Student: The target is the serine-threonine/tyrosine-protein kinase catalytic domain-containing protein from Bacteria. These are the two starting sequences.
Target: MLYAIDKMEKITNVPYRNNYVKWTSRLSPTEIKAIKDKLNGMITEKDIHTSSWMPGKDWSGTVFMPIYEKACVKNVEVAAMCFGLILWEVMMERPEAWAFGRYKMNEIPIEGMTYFRIELPSK
Starting binder, a minibinder: NNSSYAALRIRISEILFNSLSATAEEVEEVIAALERDGDMNDPITQIFKSALEDILERAKKREAAEQ

This is the structural model for those sequences.
Amino acid sequence: MLYAIDKMEKITNVPYRNNYVKWTSRLSPTEIKAIKDKLNGMITEKDIHTSSWMPGKDWSGTVFMPIYEKACVKNVEVAAMCFGLILWEVMMERPEAWAFGRYKMNEIPIEGMTYFRIELPSK
Amino acid sequence: NNSSYAALRIRISEILFNSLSATAEEVEEVIAALERDGDMNDPITQIFKSALEDILERAKKREAAEQ
Repeated sequence: MLYAIDKMEKITNVPYRNNYVKWTSRLSPTEIKAIKDKLNGMITEKDIHTSSWMPGKDWSGTVFMPIYEKACVKNVEVAAMCFGLILWEVMMERPEAWAFGRYKMNEIPIEGMTYFRIELPSK
Repeated sequence: NNSSYAALRIRISEILFNSLSATAEEVEEVIAALERDGDMNDPITQIFKSALEDILERAKKREAAEQ
């Protein structure tokens, strides 16, 4: 479950929805599953900085390569955004509570997002 | 001091979810603890501090209105 820290509202959508759907529609169900399985395997109780997890300029030899090659047609900047959106969706789908943010609230890029565990109230 | 910071993060979460009832004194104590025990080079410390400062401002306004 993913929450906006300033309002503690549950997040129910992926931002840039039209682009996200266009990009991920180019991935097979098997590729989507492999990407999400890898991301879920990397998630622990530790805080997540998206930029530390994504490939830089070389996506070859990673399970994420189809994001670069197929979804984003070999555009590195778009691939970074698409990676960030896939991780955002994974965080929404997780059973435990996560929040997100940036240390500068005027920064926009989804690939710079930070995720951290929060405690849901007992009620 | 990993266990001290973990307890602080639980406390911050409680304030975030109960921000309408948090007192200015409670929020000030947690901000001070965050500045003391948090890693100021970690982006999450600034995220927590910014959120807590907004809650503090609202708590101060609410308490002033009660006088």
Everything said here about structure or binding is computed by a structure prediction model, and no experiment has tested it. The first edit is A51P, in the binder's helix 3. How does that candidate compare with the starting design?

Tutor: It is expected to be a weaker binder, so the starting design stays the working design. Neither version gives a docked arrangement reliable enough to read contacts from, so the interface can't explain the result. One plausible reason lies within the binder: proline generally fits poorly inside a helix, and Ala51 sits in one.

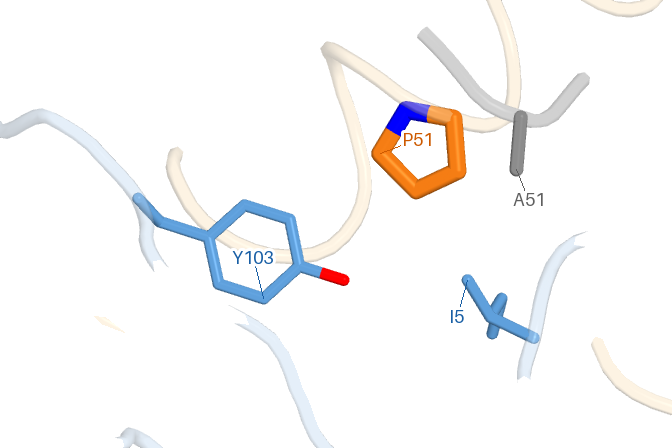
Close-up of A51P, with the old side chain in gray, the new one in orange and the target's Ile5 and Tyr103 in blue. Dashes in these pictures mark polar contacts in a single prediction; the text follows the consensus of the predictions, so the two can differ.

Student: Next is L20S, in helix 1 of the binder. What does trading a greasy leucine for a small polar serine do?

Tutor: Predicted binding is stronger, and L20S is carried forward into the working design. The model now settles on a docked arrangement it can support, which it could not do before. Yet Ser20 itself makes no lasting contact with the target in that model, so direct contacts don't explain the gain.

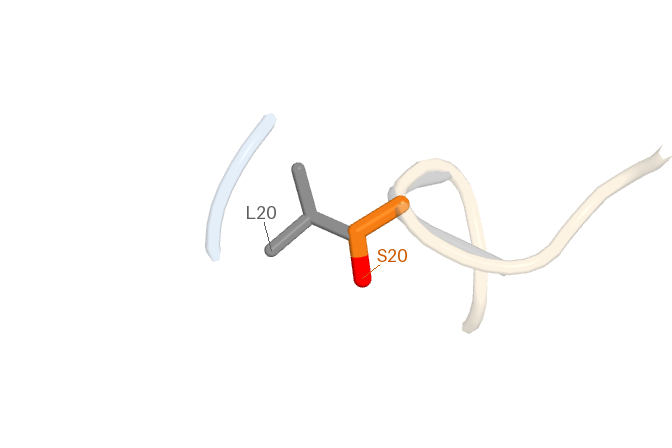
Close-up of L20S, with the old binder laid onto the new pose and no target residue close enough to be drawn.

Student: With L20S in place, the next edit is I47F, in helix 3. Both side chains are nonpolar, but phenylalanine is bulkier and aromatic. Does it matter?

Tutor: It matters a great deal: the edit is strongly disfavored by the calculation, and the working design keeps Ile47. There, Ile47 nestles against the target's Ile48, Tyr103, Thr114 and Phe116. With Phe47 the model loses its reliable docked arrangement, so no new contacts can be read. Perhaps the larger ring doesn't fit a space that suits isoleucine.

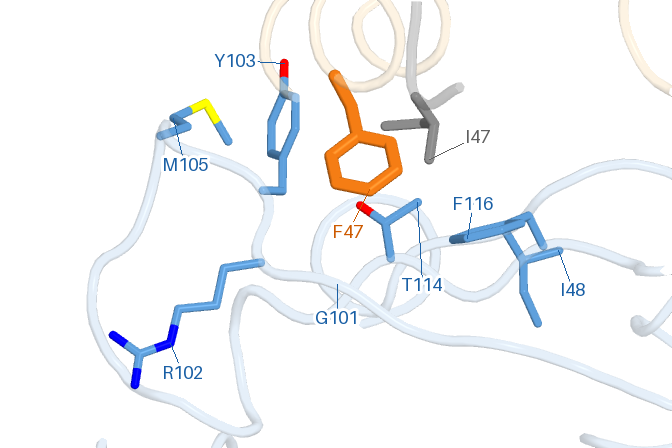
Close-up of I47F, with the target's Ile48, Gly101, Arg102, Tyr103, Met105, Thr114 and Phe116.

Student: What about R9Y, in helix 1? It swaps a positive charge for an aromatic ring.

Tutor: That candidate is expected to be a much weaker binder, and Arg9 stays. In the working design, Arg9 makes only light contact with the target's Asp47 and Arg117. The Tyr9 version has no dependable pose to compare. Losing a positive charge near the target's negative Asp47 may contribute, though such slight contact hardly accounts for so large a drop.

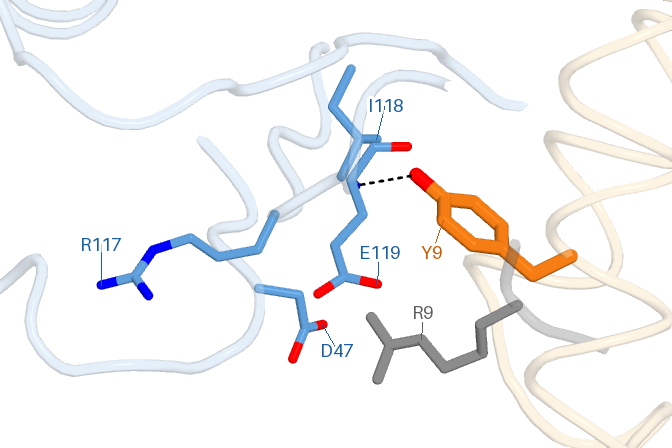
Close-up of R9Y, with the target's Asp47, Arg117, Ile118 and Glu119.

Student: And R9G, which removes the side chain at that position altogether?

Tutor: This edit is expected to hurt too, though less severely than R9Y, so Arg9 remains in the working design. The same light contacts with the target's Asp47 and Arg117 are at stake, and again the edited binder has no trustworthy pose. Both replacements remove the positive charge, which fits the idea that it helps near Asp47, but doesn't prove it.

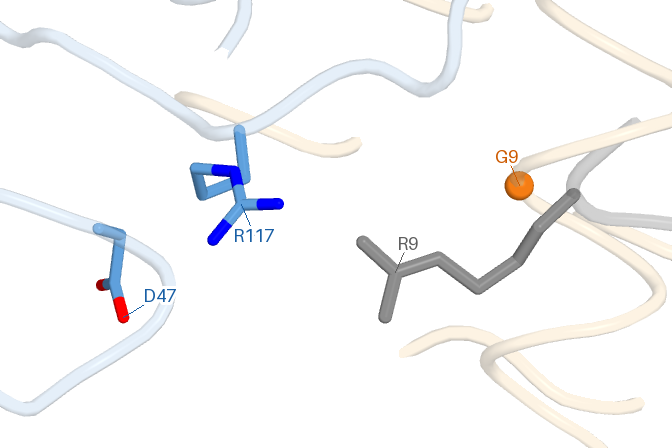
Close-up of R9G, with the target's Asp47 and Arg117.

Student: F17Y comes next, also in helix 1. It keeps the aromatic ring and adds a hydroxyl group. Is that a gentle change?

Tutor: Not by this prediction: the candidate is expected to be a far weaker binder, and Phe17 stays. In the working design, Phe17 lies against the target's Tyr3, Met8, Ile118, Leu120 and Pro121, a largely nonpolar surface. With Tyr17 the model can't place the binder reliably. A likely reason is that the added polar group is poorly suited to such greasy surroundings.

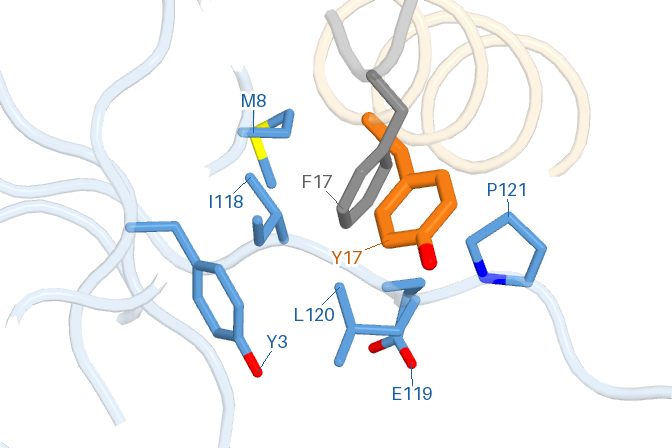
Close-up of F17Y, with the target's Tyr3, Met8, Ile118, Glu119, Leu120 and Pro121.

Student: Then F17T, which is smaller as well as more polar?

Tutor: It is also strongly disfavored by the calculation, and the working design is unchanged. Phe17's contacts with the target's Tyr3, Met8, Ile118, Leu120 and Pro121 are again what the edit puts at risk, and no reliable pose shows what Thr17 would touch. Threonine offers less nonpolar surface and carries a hydroxyl, so the result agrees with the reading from F17Y.

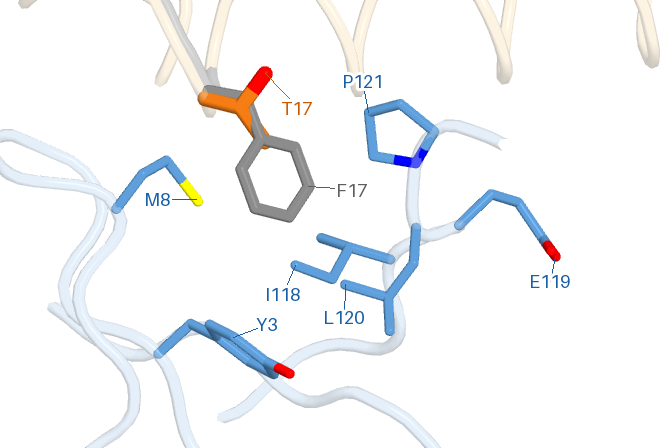
Close-up of F17T, with the variant laid onto the earlier design's pose and the target's Tyr3, Met8, Ile118, Glu119, Leu120 and Pro121.

Student: Back in helix 3, A51M puts a long, flexible nonpolar side chain where alanine was. How does it do?

Tutor: Predicted binding is weaker, so Ala51 is kept. Now that the working design has a readable pose, Ala51 can be seen resting against the target's Tyr103. The Met51 candidate has no such dependable pose. Alanine's small size may be what suits this close approach, with methionine too large for it.

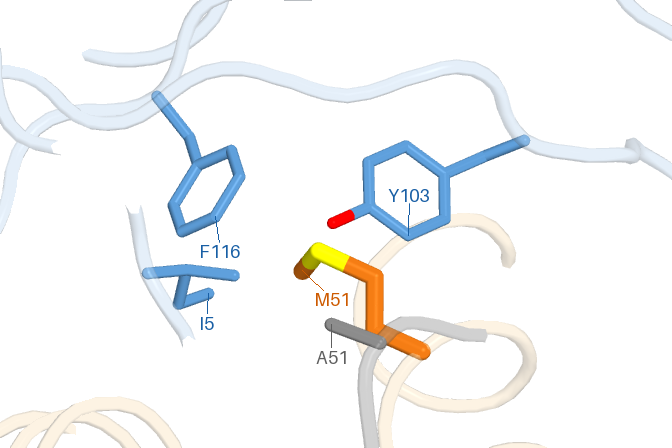
Close-up of A51M, with the target's Ile5, Tyr103 and Phe116.

Student: I44Y is also in helix 3, and it exchanges isoleucine for a larger aromatic residue with a hydroxyl. Does the extra reach pay off?

Tutor: The candidate is expected to bind about as well as the working design, which therefore keeps Ile44. Ile44 packs against the target's Asp47. Tyr44 keeps that contact, adds packing on the target's Phe116 and Arg117, and hydrogen-bonds to the backbone of Arg117. Elsewhere, the binder's Ser19 hydrogen-bonds to the backbone of the target's Ile5, and its Arg58 forms a salt bridge with the target's Asp6. Why these additions bring no predicted gain isn't clear from the contacts.

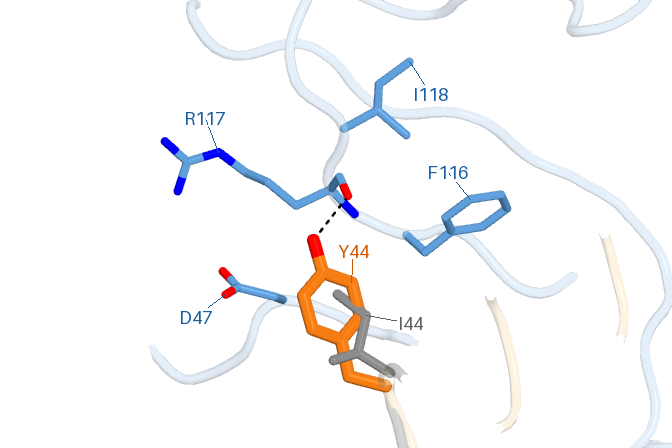
Close-up of I44Y, with the target's Asp47, Phe116, Arg117 and Ile118.

Student: D54N, in helix 3, keeps nearly the same shape but removes a negative charge. What happens?

Tutor: Predicted binding barely moves, and Asp54 stays in the working design. Asp54 just grazes the target's Tyr103, while Asn54 lightly touches both Arg102 and Tyr103 of the target. With contact this slight either way, a small effect is unsurprising.

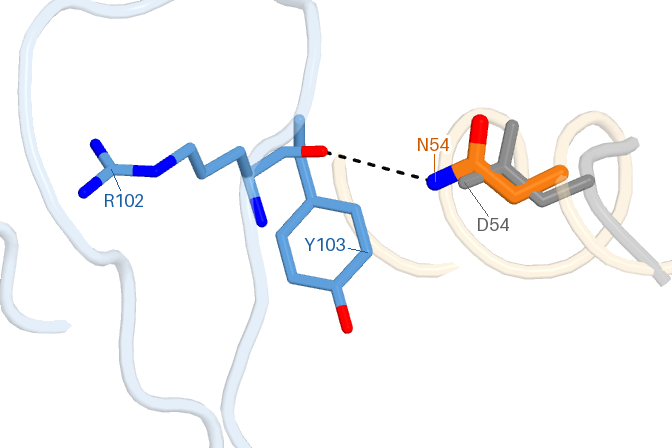
Close-up of D54N, with the target's Arg102 and Tyr103.

Student: In helix 1, L16N replaces a nonpolar side chain with a polar one. Is it tolerated?

Tutor: It is expected to hurt, so Leu16 remains. In the working design, Leu16 lightly meets the target's Ile5, Phe116 and Ile118, all nonpolar. The Asn16 version yields no reliable pose. Polar asparagine is probably a poor match for those neighbors.

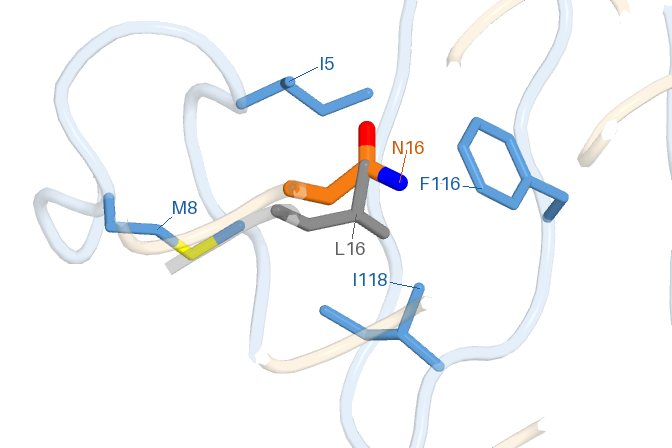
Close-up of L16N, with the variant laid onto the earlier design's pose and the target's Ile5, Met8, Phe116 and Ile118.

Student: Position 17 again, this time with F17L. The side chain stays nonpolar but loses its ring.

Tutor: This edit is strongly favored by the calculation, and it is carried forward. Leu17 keeps the packing on the target's Tyr3 and Ile118, and its backbone hydrogen-bonds with the backbone of the target's Lys7. It gives up Phe17's packing on the target's Met8, Leu120 and Pro121. Around it, the binder's Ile10 now packs on the target's Glu119, Glu14 packs on Pro121, and Ser20 hydrogen-bonds to Asp6. Leucine may fit because it is nonpolar, unlike tyrosine or threonine, and less bulky than phenylalanine.

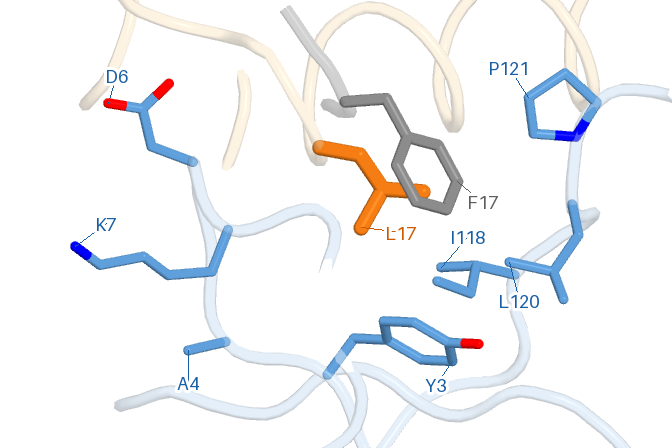
Close-up of F17L, with the target's Tyr3, Ala4, Asp6, Lys7, Ile118, Leu120 and Pro121.

Student: With L20S and F17L both in the working design, A51K puts a long, positively charged side chain in helix 3. What does the model say?

Tutor: The candidate is expected to be a far weaker binder, and Ala51 stays. Ala51 still packs against the target's Tyr103, whereas Lys51 leaves no dependable pose. Proline, methionine and lysine are all larger than alanine, and all three are predicted to do worse here, so limited room is a reasonable common explanation.

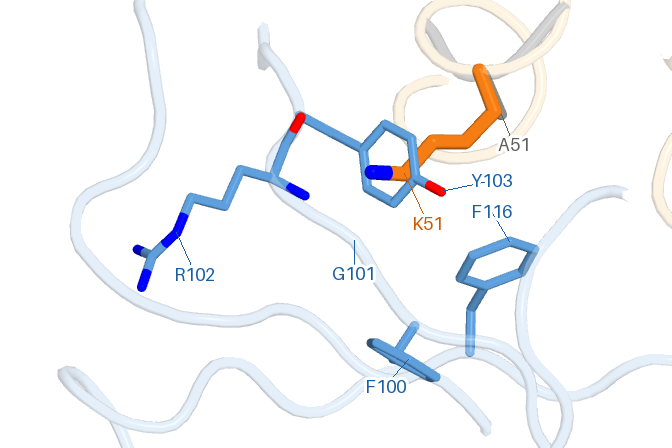
Close-up of A51K, with the variant laid onto the earlier design's pose and the target's Phe100, Gly101, Arg102, Tyr103 and Phe116.

Student: S13G, in helix 1, strips away a small polar side chain. Does the interface miss it?

Tutor: Apparently not: predicted binding is stronger, and S13G joins the working design. That is surprising, because Ser13 packs on the target's Glu119 and its side chain hydrogen-bonds to that residue's backbone, while Gly13 only skims Glu119 and Pro121. The binder's Ile10 also loses its packing on Glu119. In return, the binder's Leu17 gains packing on the target's Met8, and Ile47 on Met105. Those nonpolar contacts may offset the losses, but the contacts don't settle the matter.

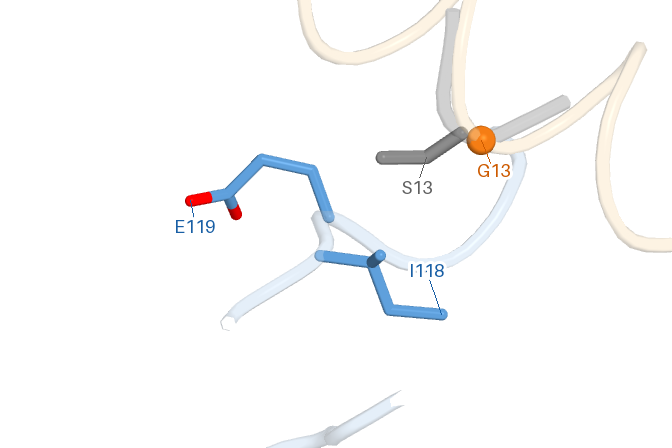
Close-up of S13G, with the target's Ile118 and Glu119.

Student: D54N is tried again, now with L20S, F17L and S13G all present. Is the answer the same?

Tutor: No. This time the edit is strongly disfavored by the calculation, and Asp54 stays. Yet Asp54 and Asn54 both lightly touch the same target residues, Arg102 and Tyr103. Elsewhere, the binder's Gln46 gains a hydrogen bond to the target's Asn106, while Ser50 loses its packing on Lys104. These modest shifts don't explain so large a drop. What the pair of results does show is that an edit's predicted effect can depend on the rest of the binder.

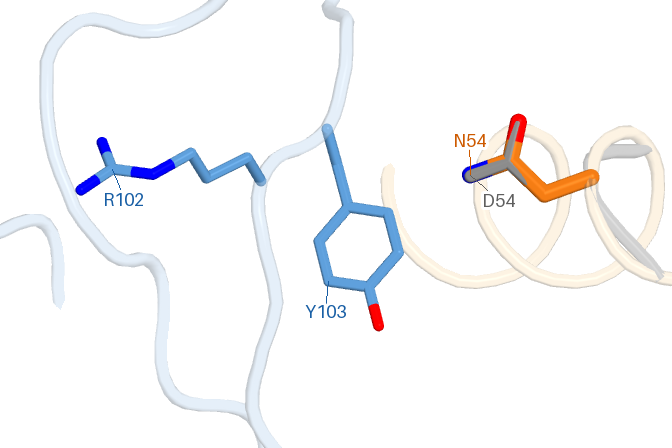
Close-up of D54N in the later working design, with the target's Arg102 and Tyr103.

Student: L16I, in helix 1, simply exchanges one branched nonpolar side chain for another. Any difference?

Tutor: Essentially none is predicted, and the working design keeps Leu16. Leu16 packs on the target's Ile5 and Phe116, and its backbone hydrogen-bonds with the backbone of Asp6. Ile16 retains that hydrogen bond and the packing on Phe116, but not the packing on Ile5. The similar size and nonpolar character of the two side chains probably explain the near tie.

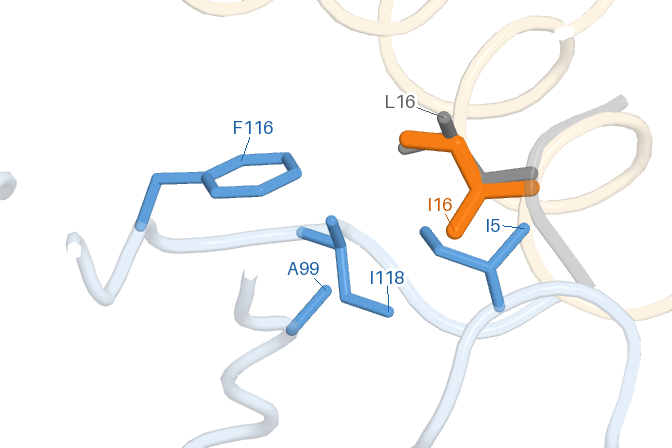
Close-up of L16I, with the target's Ile5, Ala99, Phe116 and Ile118.

Student: E14V, also in helix 1, replaces a negative charge with a nonpolar side chain. Does that suit the surface better?

Tutor: It is expected to hurt badly, so Glu14 is retained. Both Glu14 and Val14 pack on the target's Pro121, so the loss isn't visible at the edited position. Farther away, the binder's Leu16 no longer packs on the target's Ile5, nor Gln46 on Met105. The binder's Asp42 also moves out of its close approach to the target's Asp47, which should ease repulsion between like charges. The lost packing may matter, but the size of the drop remains unexplained.

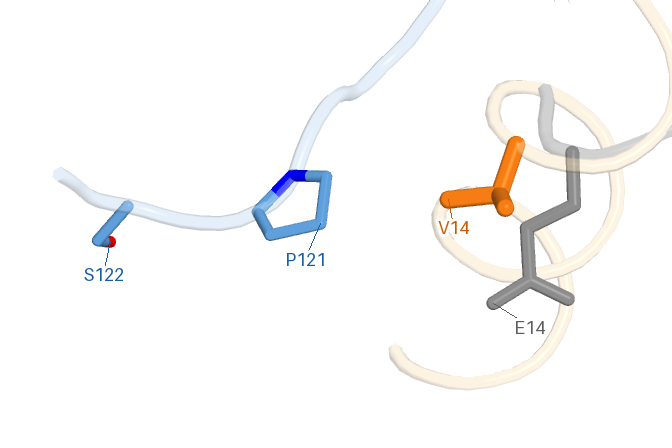
Close-up of E14V, with the target's Pro121 and Ser122.

Student: I55L, in helix 3, is another swap between nonpolar side chains of similar size. Is it as harmless as L16I?

Tutor: Far from it: predicted binding is much weaker, and Ile55 stays. Ile55 only brushes the target's Ile5, and the Leu55 version has no reliable pose. So slight a contact gives no clear reason for the result.

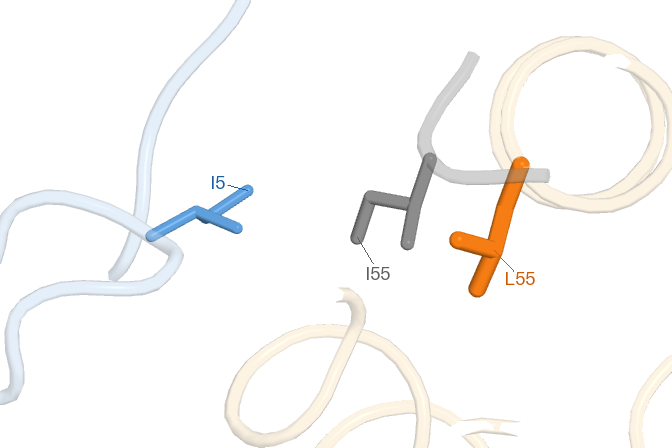
Close-up of I55L, with the target's Ile5.

Student: Which design is best overall, then, and what does it carry?

Tutor: It is the working design reached with S13G, which combines L20S, F17L and S13G. It is expected to be a far stronger binder than the starting design, and its modelled interface is confident.
Final binder: NNSSYAALRIRIGEILLNSSSATAEEVEEVIAALERDGDMNDPITQIFKSALEDILERAKKREAAEQ

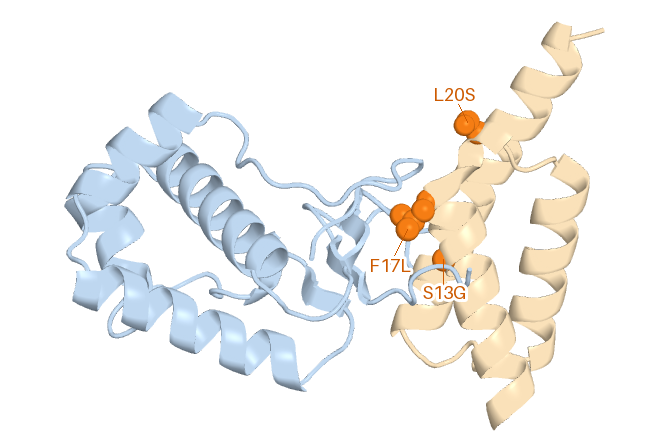
The whole final complex, with the target in pale blue, the binder in pale orange and the side chains that differ from the start as orange spheres.

Student: What does this target seem to want from a binder?

Tutor: The predictions favor two binder helices that bring nonpolar side chains to the target's greasy patches. In helix 1, position 17 wants a nonpolar side chain of moderate size: leucine is favored over phenylalanine, while tyrosine and threonine fare worse still. It meets the target's Tyr3, Met8, Ile118 and Pro121. Position 16 accepts leucine or isoleucine beside Phe116, but not polar asparagine. In helix 3, Ile47 sits among the target's Ile48, Tyr103, Met105, Thr114 and Phe116, and the one larger replacement tried, phenylalanine, is strongly disfavored. Position 51 wants to stay as small as alanine against Tyr103. Position 44 is more forgiving, with isoleucine and tyrosine predicted to be about equal.

Polar groups have a place at the edges. In the final model, the binder's Ser19 and Ser20 hydrogen-bond to the target's Asp6, and Ser50's side chain to the backbone of Lys104. Still, a hydrogen bond isn't worth keeping at any price, since S13G gives one up and is predicted to bind better.

The predictions advise against polar side chains at positions 16 and 17, bulk at position 51, and loss of the positive charge at position 9. They also favor keeping Glu14 and Ile55, though the contacts don't say why, and Asp54, where replacement is neutral in one background and harmful in another. Finally, the binder's Asp42 and Glu53 lie near the target's Asp47 and Glu107. Like charges repel, so adding more negative charge there looks unwise, although no edit tests either position.